Nanobody design against a rhodanese domain-containing protein from Marivita

Target sequence: MVSVRRSVIAAAIAAGGSVSAQSAAITENANAFKFSMNGVEMLITRSGPTCPSSCIQPMTPAAGVETLGELEVIAFLQNAVSNGTGLLIDVRMPATFSSGSVPGAVNVPVATFQPENPYRADLLSALGVSNPETSPNFAAAFSLAIFGSGPDDVSARDAIQHLLAAGYPPGKIKYYRAGASTWSALGLNIAVGQ

Starting nanobody (VHH), numbered sequentially rather than by an antibody scheme: DVQLVESGGGSVQAGGSLRLSCAASGKTFNIFAVGWFRQAPGKEREGVAAGYSIGGRTYYADSVKGRFTVSLDNAENTVYLQMNSLKPEDTALYYCAAARSLLLPILSKDNYRYWGQGTQVTVSS

The predicted pose of the binder on its target:
């Protein structure tokens, strides 16, 4: 009956195959992954809308940028933020940030990172980059942990990609994908400010 | 919340100096930017000097560059404005302001959420 259960799962998928549904991308270059378990080939696929709109898709924001869970964010706060070498950045709009955010977060709205921003050099300077318009030096730049509202919010990824395009080292950037909504849903406290 | 209280205003002759203080109290731990603004009668409030609470870079209006210096004392939760070579046109009500959000430009009054009630500076000829 174990083989029948595996076959039933695969057969149910196969029986639904007359519908025009297609496997959606899991990553940029893969819409399925497979592995073997006890001689049985297993398949991982995705269904759901094509990104970018309202997309919840497995991802990293870029090569070399670490993705954090809540305990890693707490460790970042206790070490990098507490030591004055890191910033926890909430990229949401100021009104949303003021209504509540992760304790110790500062607000840098995602629009601030846009390449078109005429004050982009001042942003990089605020992040500890020296000579941002001539020969940018990142040695004293803060380590960053960046988040938005939740896993379907692309704002933090966009901010990260803009920082990387400006030359910010990937090893100095971390991504908290789960975001403010998950932090709150897990019962972790919220700092409210105006 | 954050409360800001300015002090150190007063009357001085042209060429003199004053030092303004801004004491911050309350939830100050994630104040990202602090600034000094001034408003003369009948004029719009304008940015004078500002800085980040971290990183140490400071910014000045052209009219005060070389004369005014903003500094932060994080241990005392206090922001200072040293005003030297004062001119009659520096006469204004001076406000301290703070922000938790990095909005640019740093000298725009619209980018600050917390404000003090102001301290008067009067420069006579």
């Amino acid at each position: 009956m174990v083989s029948v259960r595996r076959s039933v799962i695969a057969a149910a998928i196969a029986a639904g195959g007359s519908v025009s549904a297609q496997s959606a991308a899991i990553t940029e270059n893969a819409n399925a992954f497979k592995f073997s378990m006890n001689g049985v080939e297993m398949l991982i696929t995705r269904s759901g809308p094509t990104c970018p709109s309202s997309c919840i898709q497995p991802m990293t924001p870029a090569a070399g940028v670490e993705t954090l869970g809540e305990l890693e964010v707490i460790a970042f706060l206790q070490n990098a933020v507490s030591n004055g070498t890191g910033l926890l950045i909430d990229v949401r709009m100021p009104a949303t940030f003021s209504s509540g955010s992760v304790p110790g977060a500062v607000n840098v709205p995602v629009a601030t990172f846009q390449p078109e921003n005429p004050y982009r050099a001042d942003l990089l300077s605020a992040l500890g980059v020296s000579n941002p318009e001539t020969s940018p030096n990142f040695a004293a730049a803060f380590s960053l942990a960046i988040f938005g509202s939740g896993p379907d919010d692309v704002s933090a990824r966009d901010a990260i990609q803009h920082l990387l395009a400006a030359g910010y080292p990937p090893g100095k950037i971390k991504y908290y994908r789960a975001g403010a909504s998950t932090w709150s849903a897990l019962g972790l406290n919220i700092a409210v400010g105006q | 919340d954050v409360q800001l209280v300015e002090s150190g205003g007063g009357s001085v002759q042209a060429g003199g100096s004053l030092r303004l203080s801004c004491a911050a109290s309350g939830k100050t731990f994630n104040i990202f930017a602090v600034g000094w603004f001034r408003q003369a009668p009948g004029k719009e409030r304008e940015g004078v000097a500002a800085g980040y609470s971290i990183g140490g870079r400071t910014y000045y209006a052209d009219s005060v560059k070389g004369r005014f210096t903003v500094s932060l004392d994080n241990a005392e939760n206090t922001v200072y404005l040293q005003m030297n070579s004062l001119k009659p046109e520096d006469t204004a009500l001076y406000y301290c302001a703070a922000a938790r959000s990095l909005l640019l430009p740093i000298l725009s009054k619209d980018n600050y959420r917390y404000w003090g009630q102001g301290t008067q500076v009067t420069v006579s000829s």

All structures and effects on binding described here are computed predictions, and none has been measured.

Trial 1. Y52F removes the hydroxyl from a CDR2 tyrosine that rests against A126, in a helix of the target. On a quick pass, the mutation is predicted to help binding. F52 keeps the contact with A126. An alanine side chain offers only a methyl group, so a plain aromatic ring probably suits this spot better than one carrying a polar group. Y52F is carried into the running best.

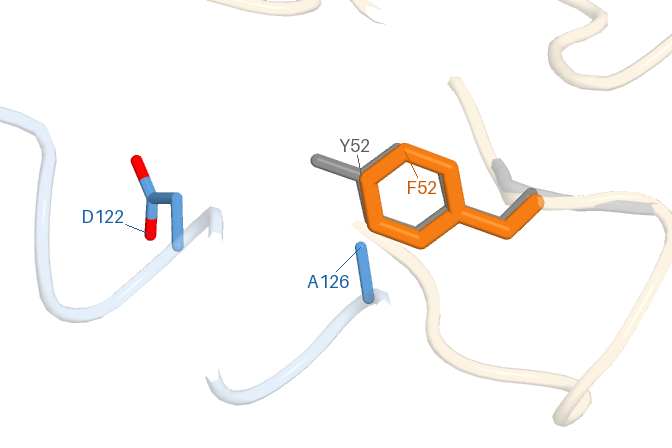
Y52F beside target D122 and A126, with the old side chain in gray, the new one in orange and target residues in blue. The close-ups each come from a single predicted structure, whose polar contacts are dashed; only those that persist from model to model count as bonds in the text.

Trial 2. Y59V shortens a CDR2 residue whose ring lies against target D122, in the same helical stretch as A126. Bearing this substitution, the binder is predicted to bind the target less strongly. V59 only grazes D122. Valine is short and branches close to the backbone, so it probably cannot span the distance that tyrosine covers. The running best keeps Y59.

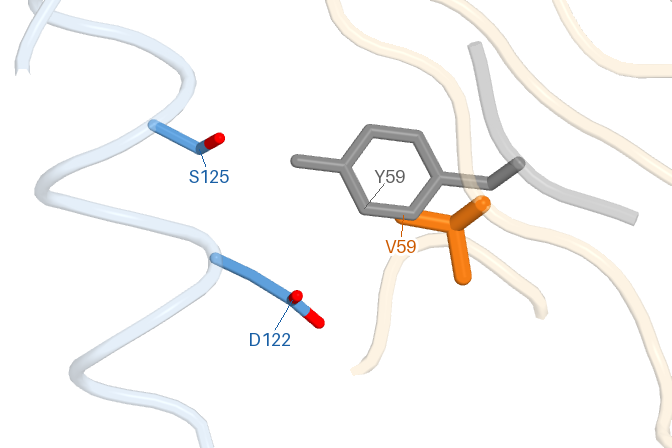
Y59V with target D122 and S125.

Trial 3. L102E puts an acid in CDR3, replacing a leucine that contacts target V108, L123 and A126 and makes a backbone-to-backbone hydrogen bond with target strand residue N107. The variant is predicted to be far looser than the running best. It has no reliable modelled position on the target, so its contacts cannot be read. A likely cause is the cost of taking a charged group out of water and placing it among nonpolar side chains. L102 stays.

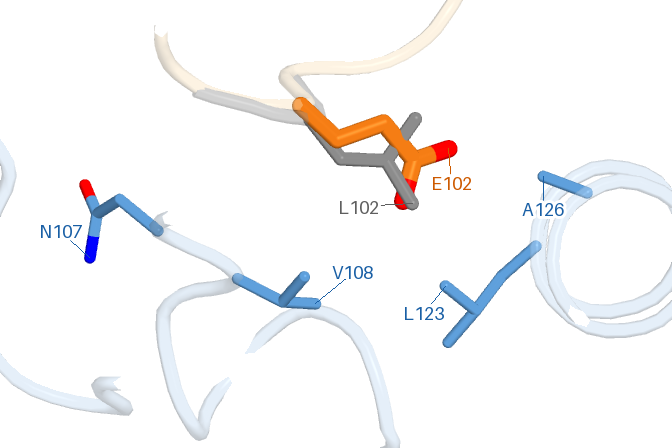
L102E with target N107, V108, L123 and A126.

Trial 4. P105Y replaces a CDR3 proline that sits against Y119, in a target loop. The prediction for P105Y is that it hurts binding. Y105 still meets Y119, but its neighbors shift. Binder L102 gains a backbone hydrogen bond to target T112 and loses target V108, while binder L104 comes away from target D122 and L123. Proline restricts the backbone, and these changes suggest that it holds CDR3 in a shape that seats the nearby leucines. The mutation is dropped.

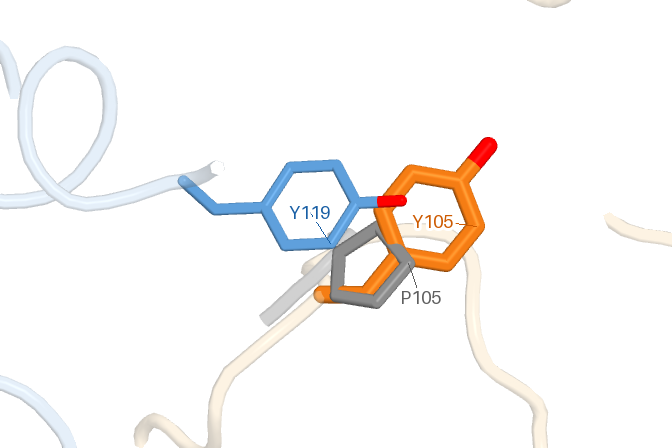
P105Y with target Y119.

Trial 5. P105D exchanges the same proline, next to target Y119, for a small acid. With this substitution, the binder is expected to bind much less strongly, and the model cannot place it on the target with confidence. Aspartate gives up both the backbone restraint and the nonpolar surface of proline. It may also be repelled by target D122, though there is no dependable structure to check this against. The running best is unchanged.

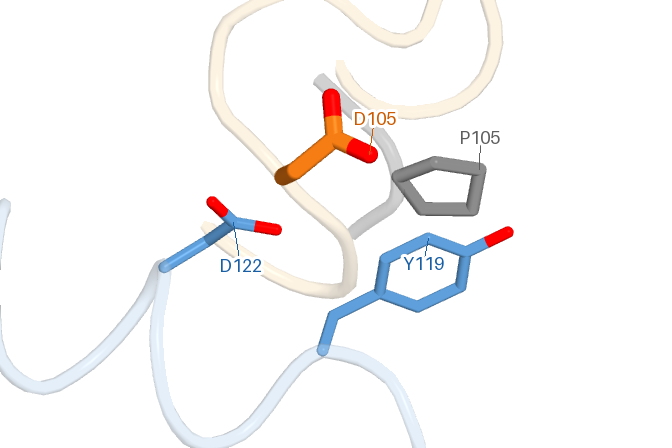
P105D with target Y119 and D122.

Trial 6. L102D puts a shorter acid in place of the leucine that lies among target V108, L123 and A126 and pairs its backbone with N107. This variant is computed to be far looser than the running best. As with glutamate, no trustworthy binding arrangement emerges. Acids of both lengths fare badly, which points to charge in a nonpolar site as the problem more than reach. L102 is retained.

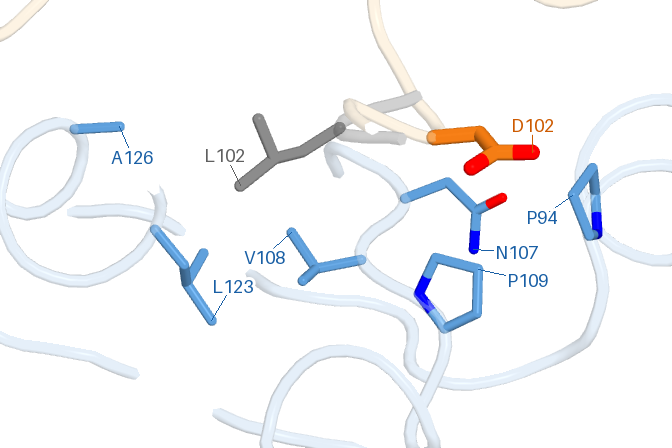
L102D with target P94, N107, V108, P109, L123 and A126.

Trial 7. P105K introduces a long, positively charged side chain where the proline meets target Y119. A quick pass predicts that it hurts binding badly. K105 still contacts Y119, and new hydrogen bonds link binder R113 to target S98 and the backbone of binder L102 to target T112. However, L102 loses target V108, binder L104 loses Y119, and binder N30 loses its hydrogen bond to target Q194. An aromatic, an acid and a base all do worse than proline, so loop shape probably matters here, with either charge adding a further cost. P105 stays.

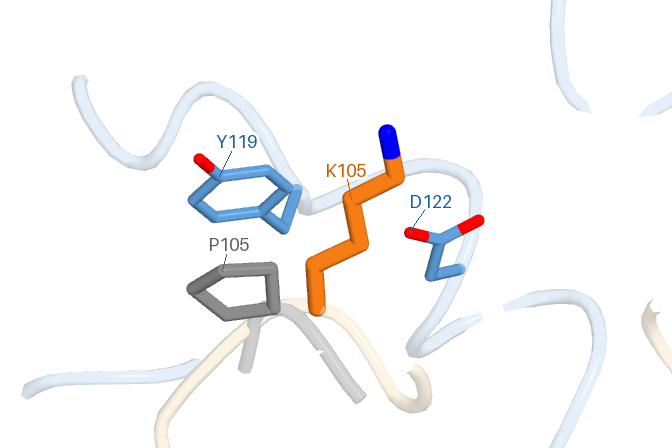
P105K with target Y119 and D122.

Trial 8. Y59L swaps the tyrosine lying against target D122 for a medium-sized aliphatic residue. Bearing Y59L, the binder is predicted to hold the target less tightly. Unlike valine, leucine keeps the contact with D122. Elsewhere, binder L104 picks up target T112, and binder Y114 loses a hydrogen bond to the backbone of target G193. Reach alone does not seem to be enough in this design, perhaps because leucine has nothing polar to offer an aspartate. The mutation is not kept.

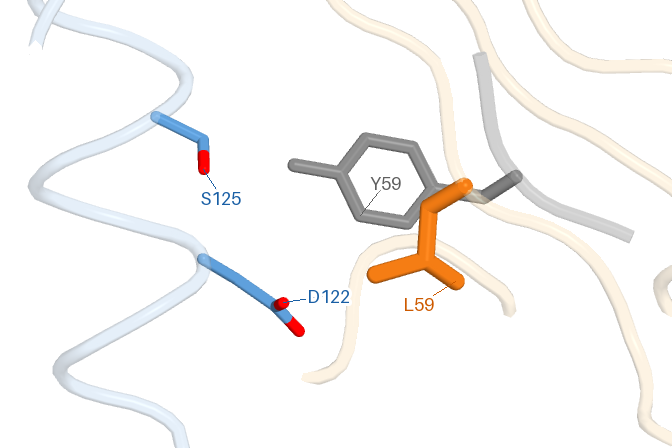
Y59L with target D122 and S125.

Trial 9. L103W enlarges a CDR3 leucine that touches target prolines P94 and P109. The modelled variant is looser than the running best. W103 contacts both prolines, but binder L102 loses target V108, binder L104 loses target D122, and the hydrogen bond from binder N30 to target Q194 disappears. Aromatic rings often sit well on proline, yet here the extra bulk appears to displace the adjacent residues. L103 stays.

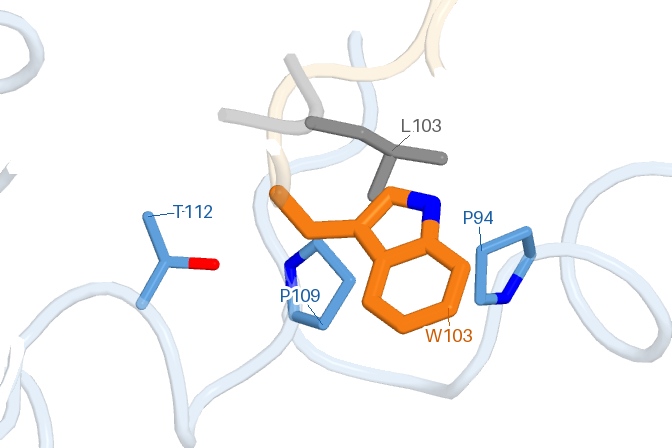
L103W with target P94, P109 and T112.

Trial 10. I54T changes a CDR2 isoleucine that contacts L87 in a target strand and F142 in a target loop. This mutation is predicted to help binding by a large margin. T54 keeps both contacts and adds a hydrogen bond to the backbone of target A126. Nearby, binder R57 gains a backbone hydrogen bond to target S125 and a contact with target P132. Threonine is branched like isoleucine but carries a hydroxyl, which probably lets it keep the nonpolar fit while satisfying a backbone group on the target helix. The running best now carries Y52F/I54T.

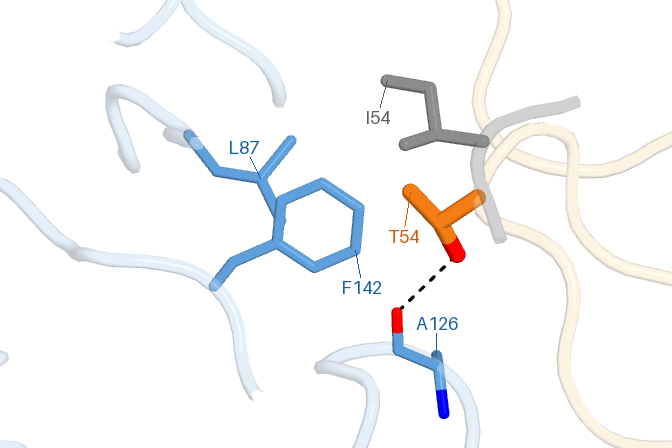
I54T with target L87, A126 and F142.

Trial 11. F32L takes the ring out of a CDR1 residue that lies on target strand residues V106 and V108. With F32L, the binder's predicted binding strength is about unchanged. L32 holds on to V106 but no longer reaches V108. That contact seems to be dispensable as long as a nonpolar side chain still covers V106. The running best keeps F32.

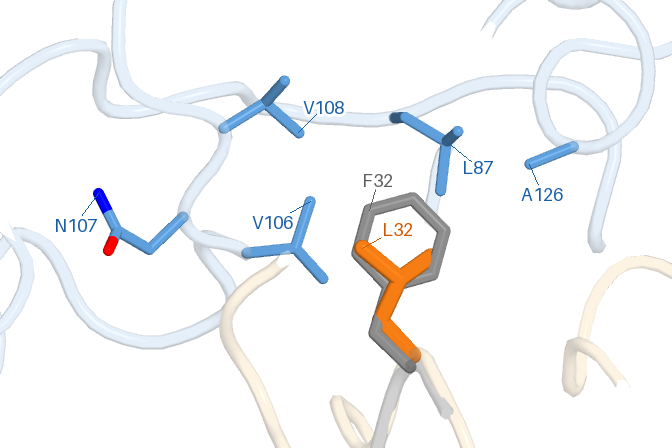
F32L with target L87, V106, N107, V108 and A126.

Trial 12. L104Y places a tyrosine in CDR3 where leucine contacts target Y119, D122 and L123. The variant is computed to be on par with the running best. Y104 only brushes Y119 and loses the other contacts. The hydroxyl may keep the ring from settling into this partly nonpolar site, but the contacts do not explain why the loss costs so little. L104Y is not carried forward.

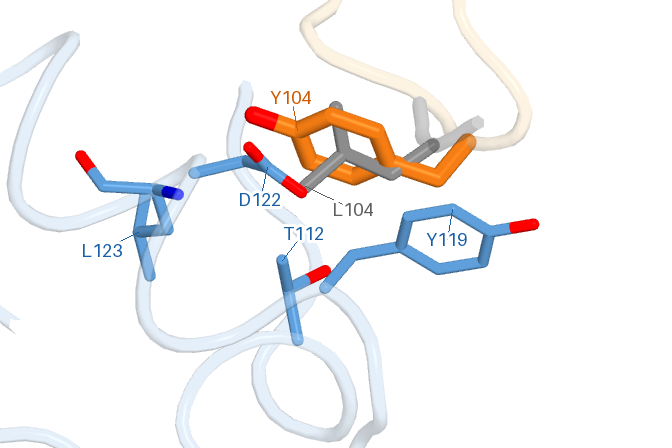
L104Y with target T112, Y119, D122 and L123.

Trial 13. L102V shortens a leucine whose steady contact, in the present running best, is its backbone hydrogen bond with target N107. On a quick pass, L102V is predicted to hurt binding. V102 keeps the hydrogen bond and even touches target V108, so the contacts do not account for the drop. The penalty is smaller than those seen for the acids, which fits a site that prefers nonpolar residues and may be better filled by the longer leucine. L102 stays.

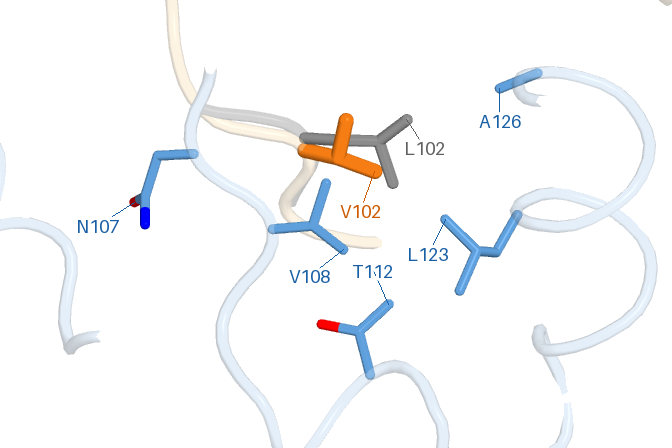
L102V with target N107, V108, T112, L123 and A126.

Trial 14. F32V puts a small, branched residue in place of the CDR1 ring that covers target V106 and V108. Bearing this substitution, the binder is expected to bind about as strongly as before. V32 touches V106 alone, and binder S101 gains a contact with target P94. Together with F32L, this suggests that position 32 accepts nonpolar side chains over a range of sizes. The running best is unchanged.

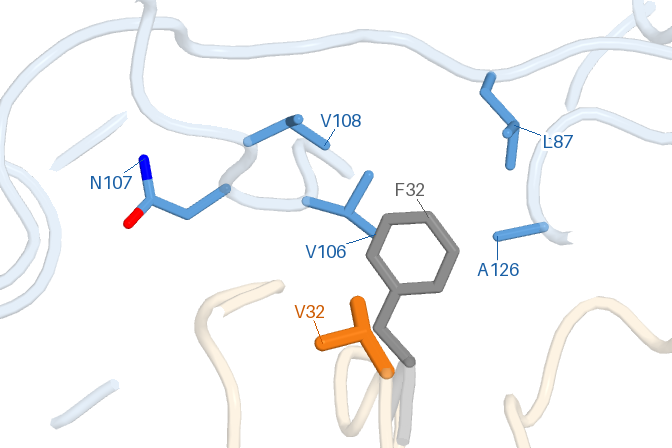
F32V with target L87, V106, N107, V108 and A126.

Trial 15. Y59L is tried again, now in the design carrying T54, where Y59 both rests on target D122 and hydrogen-bonds to it. This time the variant is predicted to be on par with the running best. L59 keeps the contact without the hydrogen bond. Binder R57 shifts from target P132 to D122, binder S101 gains target P94, and binder L104 gains target T112. Binder R100 loses target F97 and its backbone hydrogen bond with target N107. These gains and losses may offset each other, and the contrast with trial 8 suggests that a mutation's cost depends on the rest of the design. Y59 is kept.

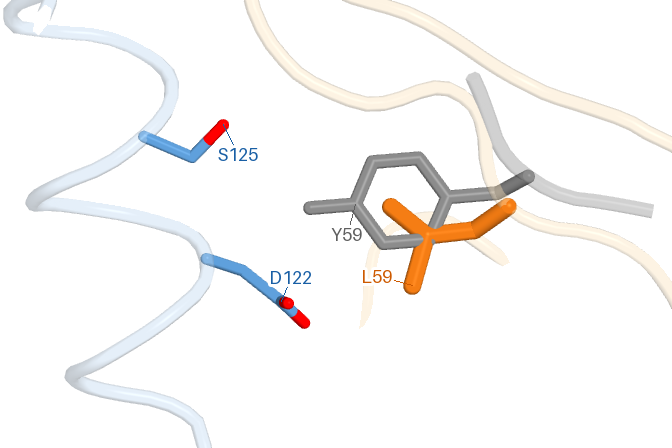
Y59L in the T54 design, with target D122 and S125.

Trial 16. R57K changes a CDR2 arginine that touches target S125 and P132, forms a salt bridge with target E133 and makes a backbone hydrogen bond to S125. In the prediction, R57K looks neutral for binding. K57 retains only the backbone hydrogen bond. Binder S101 gains target P94, while binder R100 loses its backbone bond with target N107. The salt bridge seems to add little, as is common for charge pairs exposed to water, although lysine does preserve the positive charge. R57 stays.

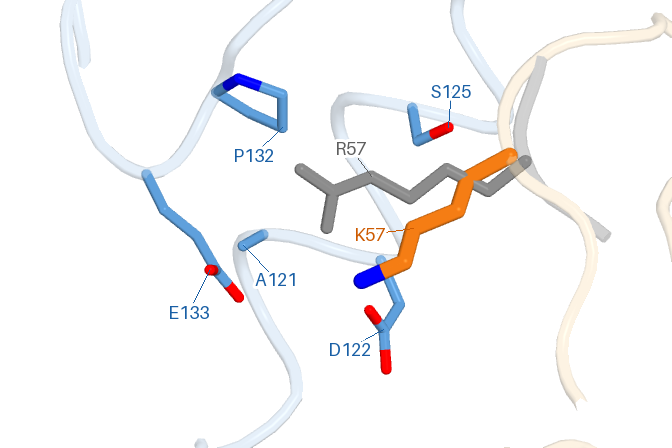
R57K with target A121, D122, S125, P132 and E133.

Trial 17. L104F puts a phenyl ring in place of the CDR3 leucine that contacts target Y119, D122 and L123. Bearing L104F, the binder is predicted to bind the target more strongly. F104 keeps all these contacts and extends to target T112. Binder N30 gains target G104, binder F32 gains target L87, and binder R57 trades target P132 for A121. The larger ring probably fills the site more completely. Tyrosine differs only by a hydroxyl and brought no gain, so the benefit seems to require a fully nonpolar ring. L104F joins the running best.

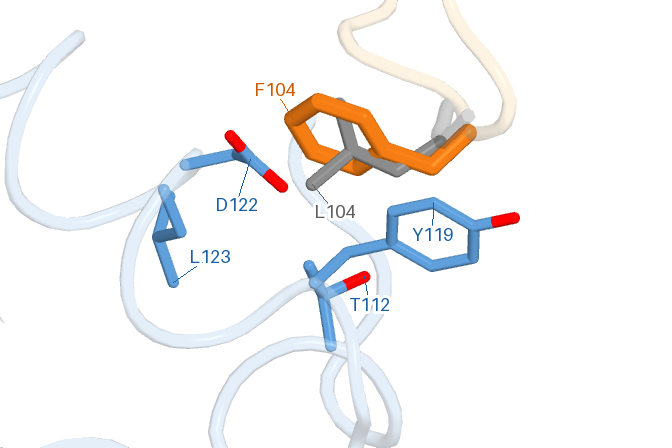
L104F with target T112, Y119, D122 and L123.

Trial 18. Y114N replaces a CDR3 tyrosine that makes only glancing contact with G193 and Q194 at the target's C-terminus. The variant is computed to be level with the running best. N114 has no lasting contact with the target. Binder R113 moves its hydrogen bond from the backbone of G193 to that of Q194, and binder R100 loses its hydrogen bond to Q194. Chain ends tend to be mobile, which may be why these exchanges matter little. The mutation is not kept.

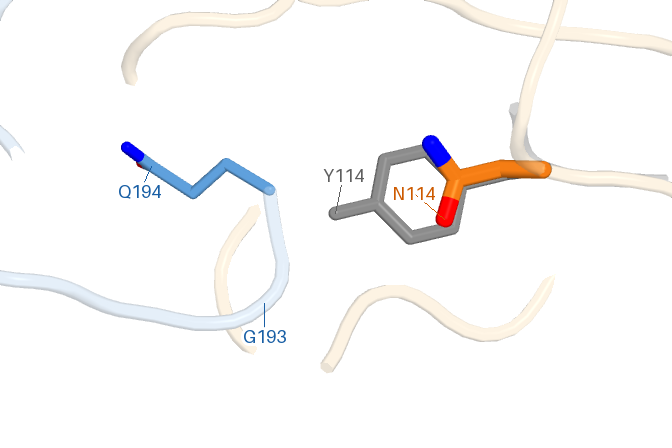
Y114N with target G193 and Q194.

The best design overall carries Y52F/I54T/L104F. It is predicted to bind far better than the starting nanobody, and its interface is modelled with confidence.

Final sequence: DVQLVESGGGSVQAGGSLRLSCAASGKTFNIFAVGWFRQAPGKEREGVAAGFSTGGRTYYADSVKGRFTVSLDNAENTVYLQMNSLKPEDTALYYCAAARSLLFPILSKDNYRYWGQGTQVTVSS

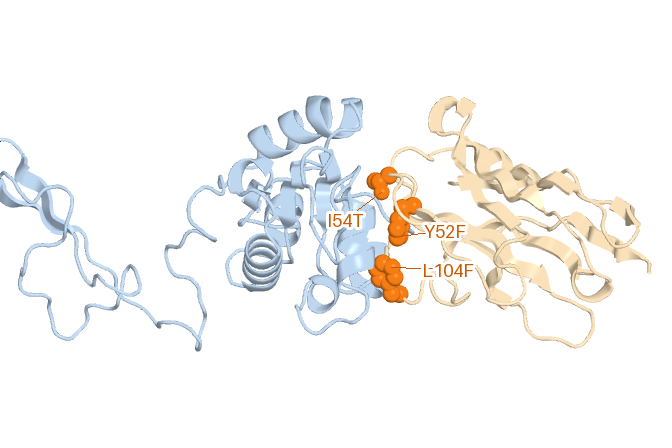
The final complex, with the target in pale blue, the binder in pale orange and the side chains that differ from the start as orange spheres.

The predictions favor a binder that pairs its CDR3 backbone with target N107, through R100 and L102, and covers the surrounding surface with well-fitted nonpolar side chains. In CDR3, they favor leucine at 102 near target V108, leucine at 103 against target P94 and P109, phenylalanine at 104 against target T112, Y119, D122 and L123, and proline at 105 beside target Y119.

In CDR2, they favor phenylalanine at 52 against target A126 and threonine at 54, which touches target L87 and F142 while hydrogen-bonding to the A126 backbone. Tyrosine is the safest choice at 59, facing target D122, although leucine matches it once T54 is present. There is more freedom at binder positions 32 (leucine or valine), 57 (lysine) and 114 (asparagine).

The changes to avoid most are an acid at 102 and either charge at 105. Smaller predicted penalties come from valine at 59 or 102, tryptophan at 103 and tyrosine at 105.